User: What is the target?

Expert: It is the FAD-binding FR-type domain of the flavohemoprotein from Photorhabdus laumondii subsp. laumondii.

User: The binder is a 94-residue minibinder. Where does it sit, given these sequences?

Target: RGLRPFRINRKEVKSEVICSFEFAPQDGGKVMDYKPGQYLSIYLQDDSFANREIRQYSLTAAPNGSSYRIAIKREPQGIVSNHMHDKMQEGDTVWLTAPRGDFFLD

Starting binder: SSRAAAAADEMRELFVAAEETGDVASLRSGLVSAFSRLADALGDDDVARYARRAERVPVDDDVDDDDIYFRLYIIFLQFLAYVGIDEDDDFRRR

The two are predicted to dock like this:
Amino acid sequence: RGLRPFRINRKEVKSEVICSFEFAPQDGGKVMDYKPGQYLSIYLQDDSFANREIRQYSLTAAPNGSSYRIAIKREPQGIVSNHMHDKMQEGDTVWLTAPRGDFFLD
Amino acid sequence: SSRAAAAADEMRELFVAAEETGDVASLRSGLVSAFSRLADALGDDDVARYARRAERVPVDDDVDDDDIYFRLYIIFLQFLAYVGIDEDDDFRRR
């Protein structure tokens, strides 16, 4: 599977529609290096979801060896984006893949 | 570099202004200008790519202004990561 548990280390509300998240591994270990523009896949499961949800979010900070950061825009009908904005808090667990993707696109 | 830091400060002010005014078209054009000027000053083609990425963000009546702001914000954060500026302070809003 390649999934690893992370804790929400920091959640910062930037606006009504943008929230930033920092994730650190629950095992206290290091994270892989990456290039700006790569993305993470977040796997979420919750009793309020019909199915497990998977979303990709761009990495937004320089590699530091110990954490990842992303920003999430609230989508009006978005299951994951609204859940991250409204329900997830610092200390909560998310499951992430390693960084992937082509940082030359967008 | 001190030039990259000064450009980042200018760009932060553009985001503040866009939040106050709602004018995402001016945000885009300001970012394109700031990236382009920095790219020229540094001779850095990769910085020039950030200008082109910002210019390609569509800004018209059919596009949600929050989506435009968000896409430009992601480009800015990735630029900061490229030039090695830590964005921890931007998690704390003014």

Expert: Mainly its fourth helix lies across the target's strands and loops, from Ile18 and Ala71 past Thr60 to Pro36, with the target's Arg69 and Lys73 offering positive charge. All structures and binding outcomes here are computational estimates, not measurements.

User: What does Ala5→Glu + Ile68→Val + Gln78→Thr do to the binder?

Expert: Ala5 in helix 1 and Ile68 in helix 4 make no lasting target contact, while Gln78, also in helix 4, rests on the target's Gly37. Predicted binding is stronger, making this the best design so far. Glu5 and Val68 stay off the target, Thr78 grazes its Pro36, Gly37, Leu59 and Phe103, and the binder's Asp64 loses its salt bridge to Lys73. Compact threonine may fit better, but no single substitution can be credited.

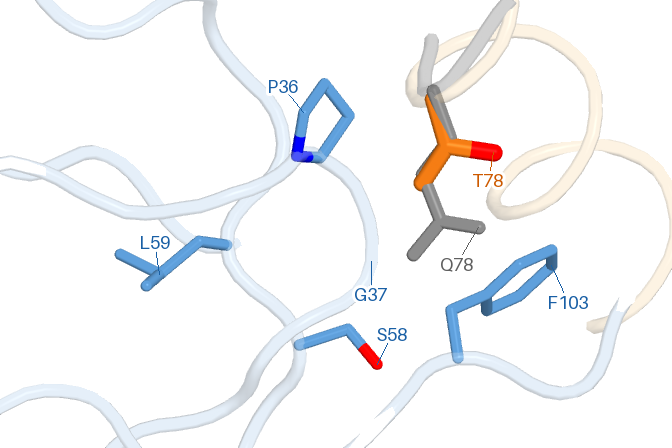
Gln78→Thr near Pro36, Gly37, Leu59 and Phe103, with the old side chain gray, the new one orange and target residues blue. These views use one predicted model apiece and draw its polar contacts as dashes; the discussion ignores those that don't recur across predictions.

User: Building on that, what about Phe70→Ile?

Expert: Phe70, in helix 4, lies against the target's Ile18, Ala71, Ile72 and Lys73. Predicted binding is much weaker, and the binder has no reliable placement. Isoleucine is also hydrophobic, but probably cannot cover this patch as the broad ring does.

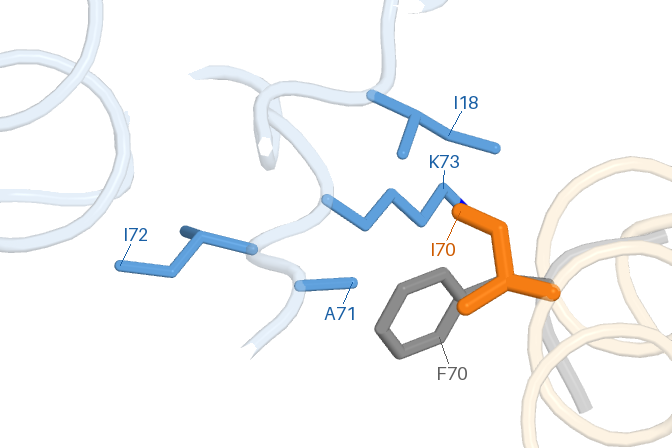
Phe70→Ile beside the target's Ile18, Ala71, Ile72 and Lys73.

User: And Glu19→Lys + Tyr73→Gly + Asp89→Glu?

Expert: Glu19 in helix 1 brushes the target's Ser15, Tyr73 in helix 4 covers its Ile18, and Asp89 in helix 5 sits near its like-charged Glu12. This design is expected to be a much weaker binder, with no dependable pose. Glycine removes a ring and tends to loosen helices, a plausible but unisolated cause.

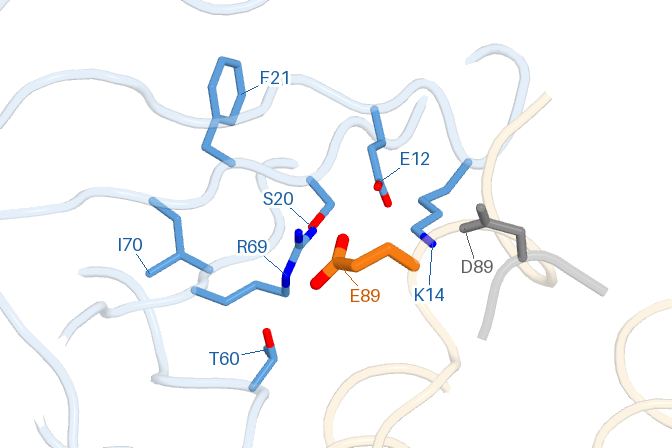
Asp89→Glu, overlaid on the earlier pose, near the target's Glu12, Lys14 and Arg69.

User: How does Glu5→Ala + Arg53→Leu + Thr78→Gln fare?

Expert: Glu5 is off the interface, Arg53 in helix 3 leans on the target's Phe103, and Thr78 grazes the patch around its Gly37. Predicted binding is weaker, and the placement is uncertain. Either losing arginine or restoring the starting residues could be responsible.

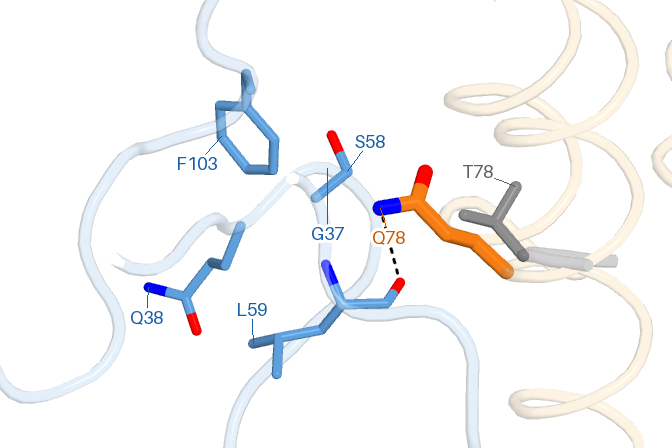
Thr78→Gln near the target's Gly37, Gln38, Leu59 and Phe103.

User: What happens with Arg52→Lys?

Expert: Arg52, in helix 3, has no persistent target contact. Predicted binding is about the same, so arginine stays. Lysine keeps the charge and likewise finds no partner.

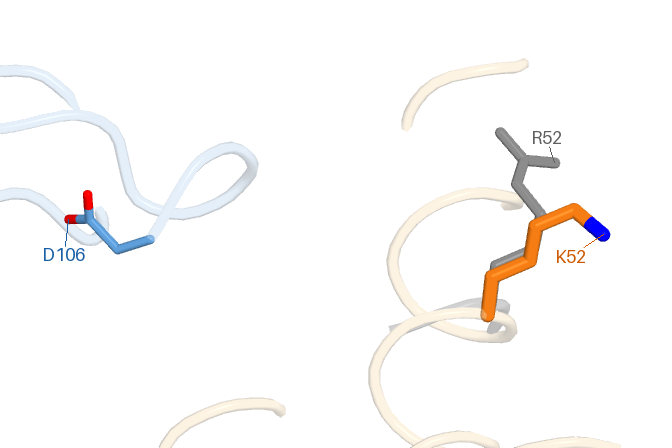
Arg52→Lys with the target's Asp106.

User: And Arg56→Gly?

Expert: This helix 3 arginine only skims the target's Phe104 and Asp106. Predicted binding hardly changes, and the substitution is not kept. Glycine gives up those contacts, suggesting they contribute little.

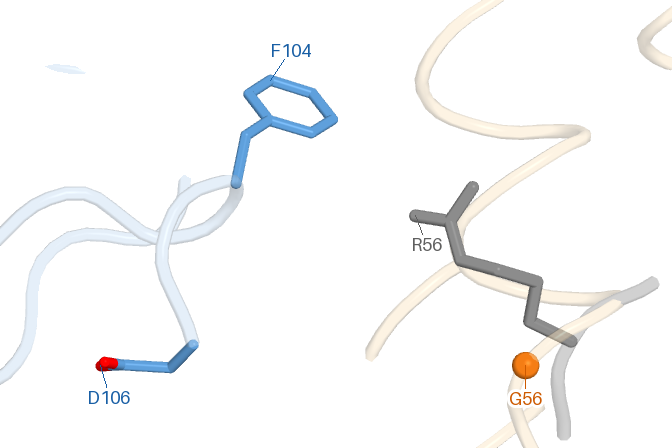
Arg56→Gly near the target's Phe104 and Asp106.

User: What about Tyr82→Asn?

Expert: Tyr82, in helix 4, lightly touches the target's Pro36. The design is expected to bind about as well, and tyrosine stays. Asparagine settles against Pro36, while the target's Lys73 trades the binder's Asp67 for Asp64 as its salt-bridge partner. The ring appears dispensable.

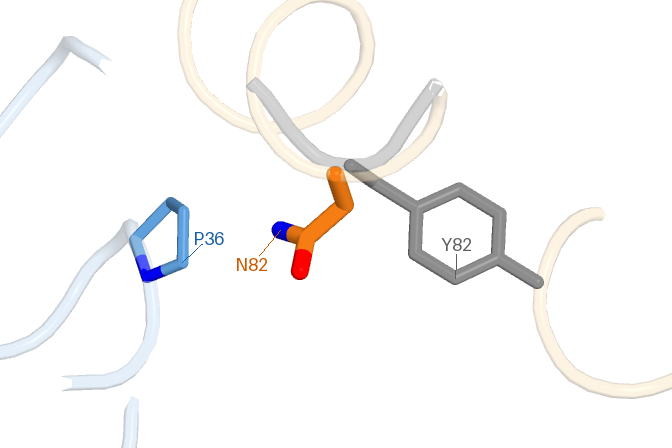
Tyr82→Asn beside the target's Pro36.

User: What does Arg92→Ala do?

Expert: Arg92, in helix 5, just reaches the target's Lys14. Predicted binding is essentially unchanged, so this is not carried forward. Alanine brushes Lys14 and Ser15, and the binder's Thr78 settles onto Gly37. The long side chain seems to add little.

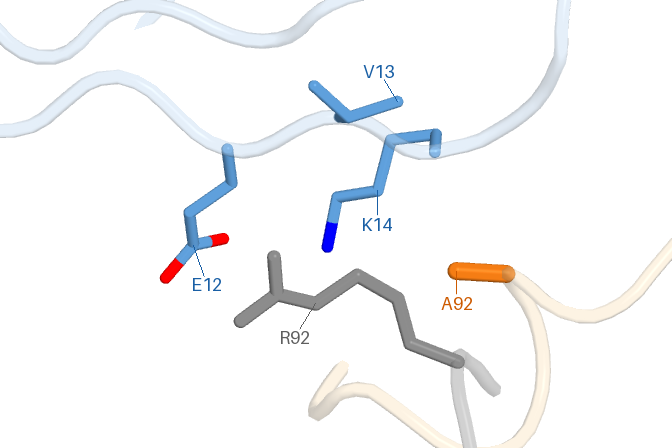
Arg92→Ala near the target's Glu12, Val13 and Lys14.

User: And Ala81→Tyr?

Expert: Ala81, in helix 4, nestles against the target's Pro36, Ala61 and Ala62. The design is expected to be a far weaker binder, and no convincing pose emerges. A space that suits a methyl group probably has no room for a ring.

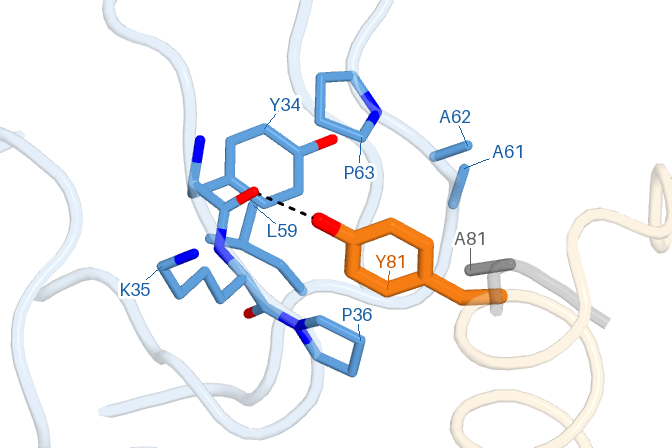
Ala81→Tyr among the target's Pro36, Ala61 and Ala62.

User: How about Glu87→Leu?

Expert: Glu87, in helix 5, forms a salt bridge with the target's Lys14. Predicted binding is weaker. Leucine lies against the target's Arg69, the binder's Tyr73 and Phe91 meet Lys14, and Phe91 also meets Ser20. This added packing apparently does not repay the lost charge pair.

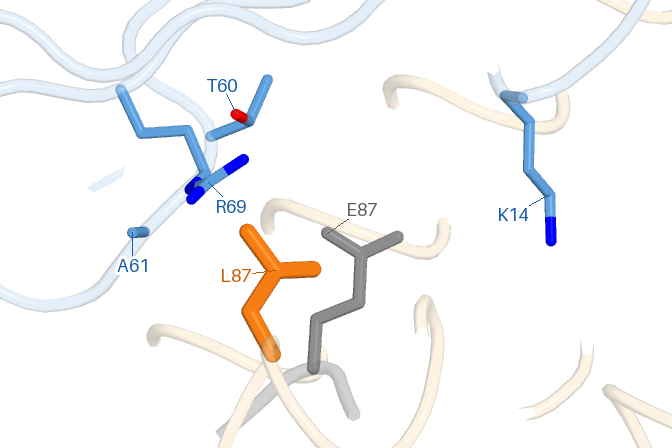
Glu87→Leu near the target's Lys14 and Arg69.

User: And Ile74→Gln?

Expert: Ile74, in helix 4, makes light contact with the target's Ser58, Thr60 and Ala71. Predicted binding is much weaker, with no trustworthy placement. A polar amide may be costly to shield from water here, even where the original contacts look slight.

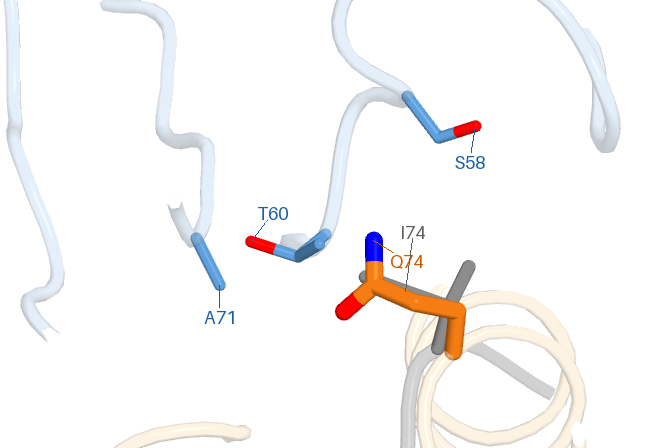
Ile74→Gln by the target's Ser58, Thr60 and Ala71.

User: What does Arg52→Glu do?

Expert: It reverses a charge that has no steady partner on the target. Predicted binding stays about level, and arginine is retained. Glutamate also makes no lasting contact, so this position seems indifferent to the sign of its charge.

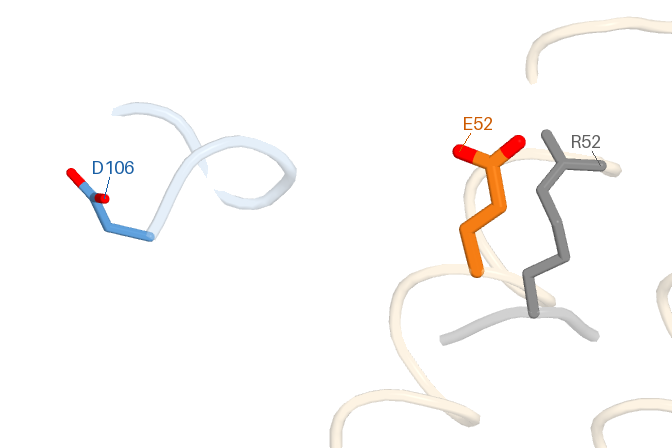
Arg52→Glu with the target's Asp106.

User: What about Ile75→Thr?

Expert: Ile75, in helix 4, grazes the target's Phe103. This design is expected to be a stronger binder and becomes the best design so far. Threonine sits more fully against Phe103, perhaps because its smaller branched side chain lets the ring approach.

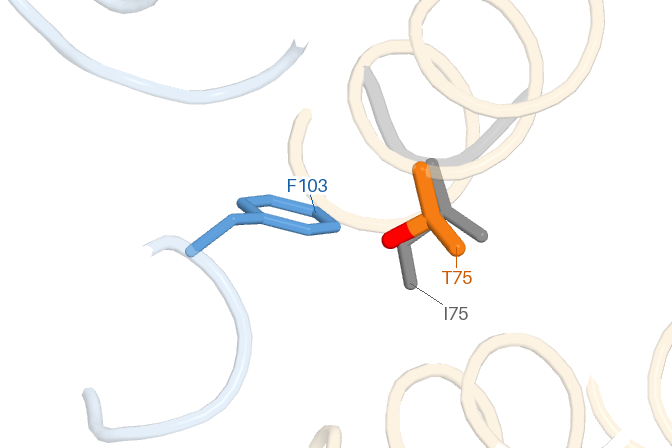
Ile75→Thr beside the target's Phe103.

User: From there, what does Asp90→Leu do?

Expert: Asp90, in helix 5, has no steady contact with the target. Predicted binding is much stronger, so this is now the best design so far. Leucine stays off the target too, but the binder's Asp86 gains a salt bridge to Arg69, and Glu87's earlier pairing with Lys14 reappears. Replacing a charge in this crowded acidic stretch may steady the helix and position its neighbors, though direct contacts do not explain the gain.

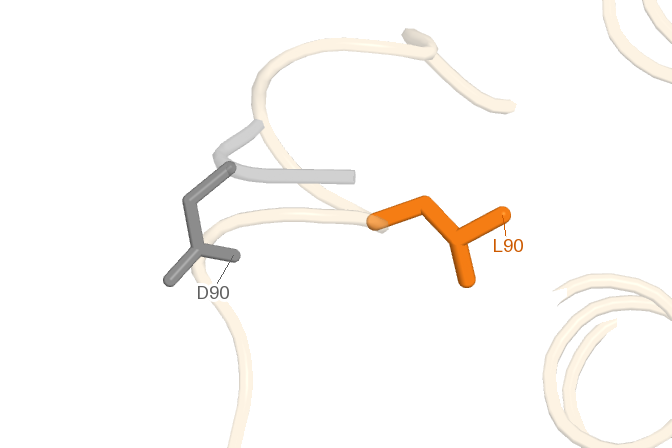
Asp90→Leu, with the old binder overlaid on the new pose and no target residue close enough to draw.

User: And Arg53→Ile?

Expert: Arg53 lies against the target's Phe103 and hydrogen-bonds to its backbone. Predicted binding is weaker. Isoleucine contacts Phe104 instead, and the binder's Thr78 slips off Gly37. Like the leucine in the earlier combination, it cannot make that side-chain hydrogen bond, which probably matters.

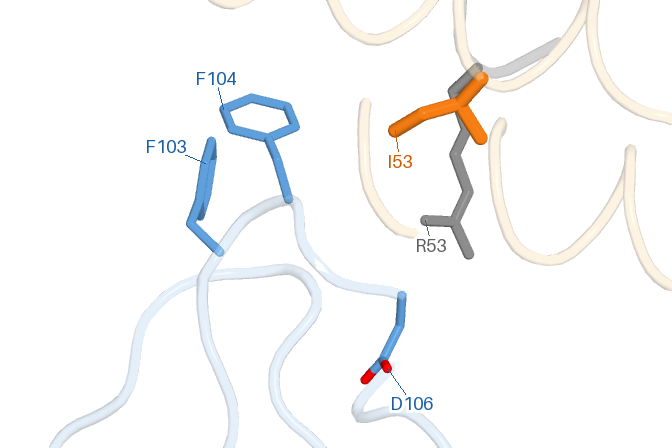
Arg53→Ile near the target's Phe103, Phe104 and Asp106.

User: How does Glu87→Phe fare?

Expert: Glu87 is paired with the target's Lys14. The design is expected to be a much weaker binder. Phenylalanine only brushes Lys14, and the binder's Asp86 and Asp88 lose their salt bridges to Arg69. As with leucine, a hydrophobic residue seems poorly suited to this positive patch.

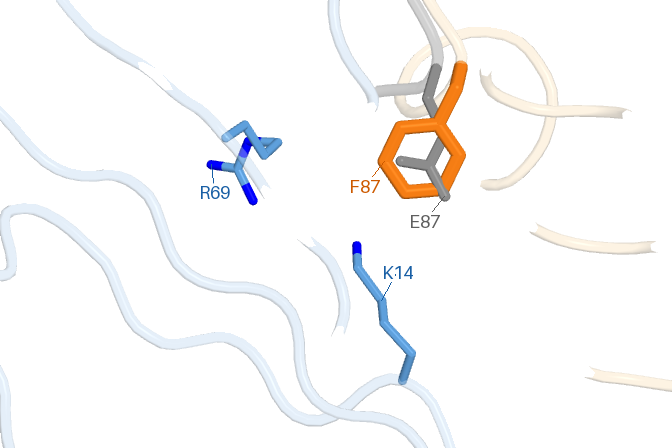
Glu87→Phe near the target's Lys14 and Arg69.

User: What about Tyr73→His?

Expert: Tyr73 rests on the target's Ile18. Predicted binding is far weaker. Histidine holds no steady contact, and the target's Arg69 pairs with the binder's Glu87 in place of Asp86. Together with the glycine combination, this suggests that Ile18 needs a larger, less polar ring over it.

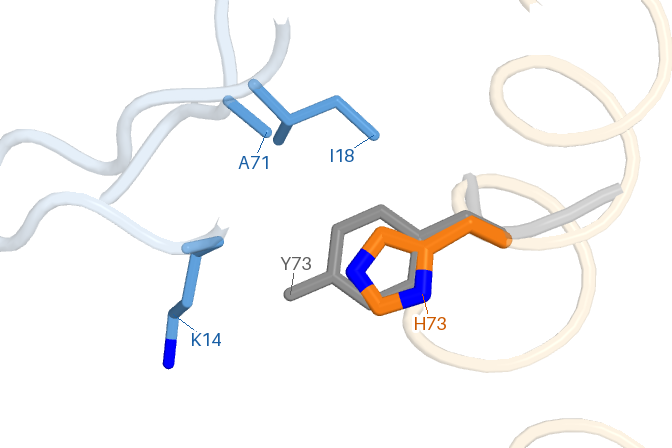
Tyr73→His near the target's Lys14, Ile18 and Ala71.

User: And Arg49→Val + Ile74→Leu + Leu77→Phe?

Expert: Arg49 in helix 3 lies on the target's Phe104. In helix 4, Ile74 skims the target's Ser58, Thr60, Ala71 and Phe103, and Leu77 sits on its Thr60. Predicted binding is much weaker. The new residues keep these contacts, except that Leu74 misses Phe103. The binder's Arg56 gains a salt bridge to Asp106 and Tyr73 reaches Lys14 and Ala71, but Tyr50 leaves Phe104 and Thr78 leaves Pro36 and Gly37. Altered side-chain shapes may shift the helices, though no substitution can be singled out.

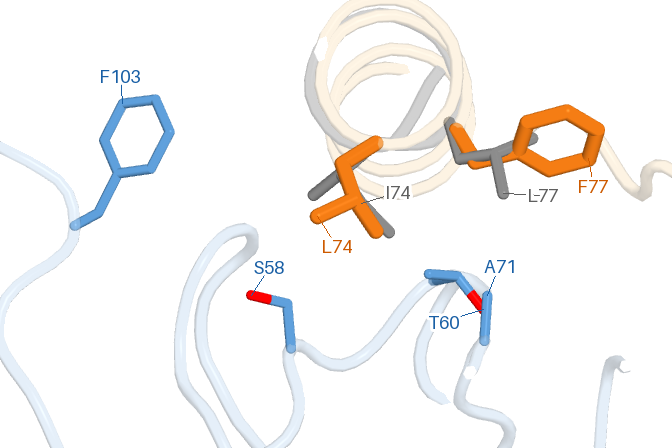
Ile74→Leu + Leu77→Phe near the target's Ser58, Thr60, Ala71 and Phe103.

User: Which design is best overall?

Expert: The one carrying Ala5→Glu + Ile68→Val + Ile75→Thr + Gln78→Thr + Asp90→Leu. Its predicted binding is much stronger than the starting binder's, and its interface is confidently modelled.

Its sequence is: SSRAEAAADEMRELFVAAEETGDVASLRSGLVSAFSRLADALGDDDVARYARRAERVPVDDDVDDDDVYFRLYITFLTFLAYVGIDEDDLFRRR

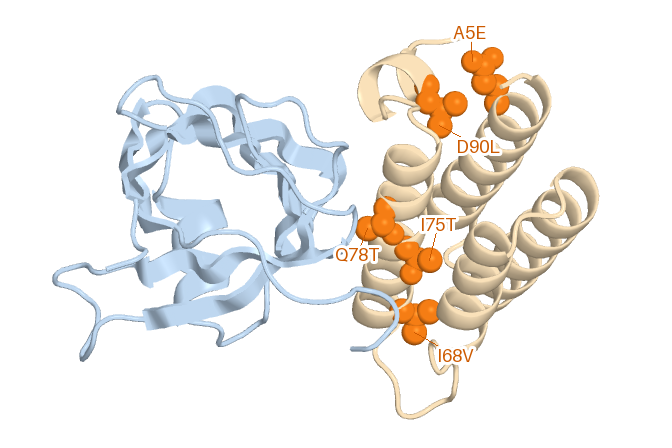
The whole complex, with the target pale blue, the binder pale orange and side chains that differ from the start as orange spheres.

User: What does this target want from a binder?

Expert: The predictions favor a closely fitted helix 4, with large aromatic rings at binder positions 70 and 73 over the target's Ile18, and Tyr69 alongside. They favor isoleucine at 74 and small alanine at 81, with Leu77 retained against the target's Thr60. Threonine suits 75 beside the target's Phe103, and possibly 78, which never changed alone.

In helix 3, they favor Arg53 reaching the backbone of the target's Phe103, while the binder's Arg49 and Tyr50 cover Phe104. Acids at binder positions 86 to 88 complement the target's Arg10, Lys14 and Arg69, and leucine is preferred to aspartate at 90, off the interface. Binder positions 52, 56, 82 and 92 tolerate the substitutions tried. The predictions argue against smaller side chains at 70 or 73, a polar amide at 74, bulk at 81, and hydrophobic replacements for Arg53 or Glu87.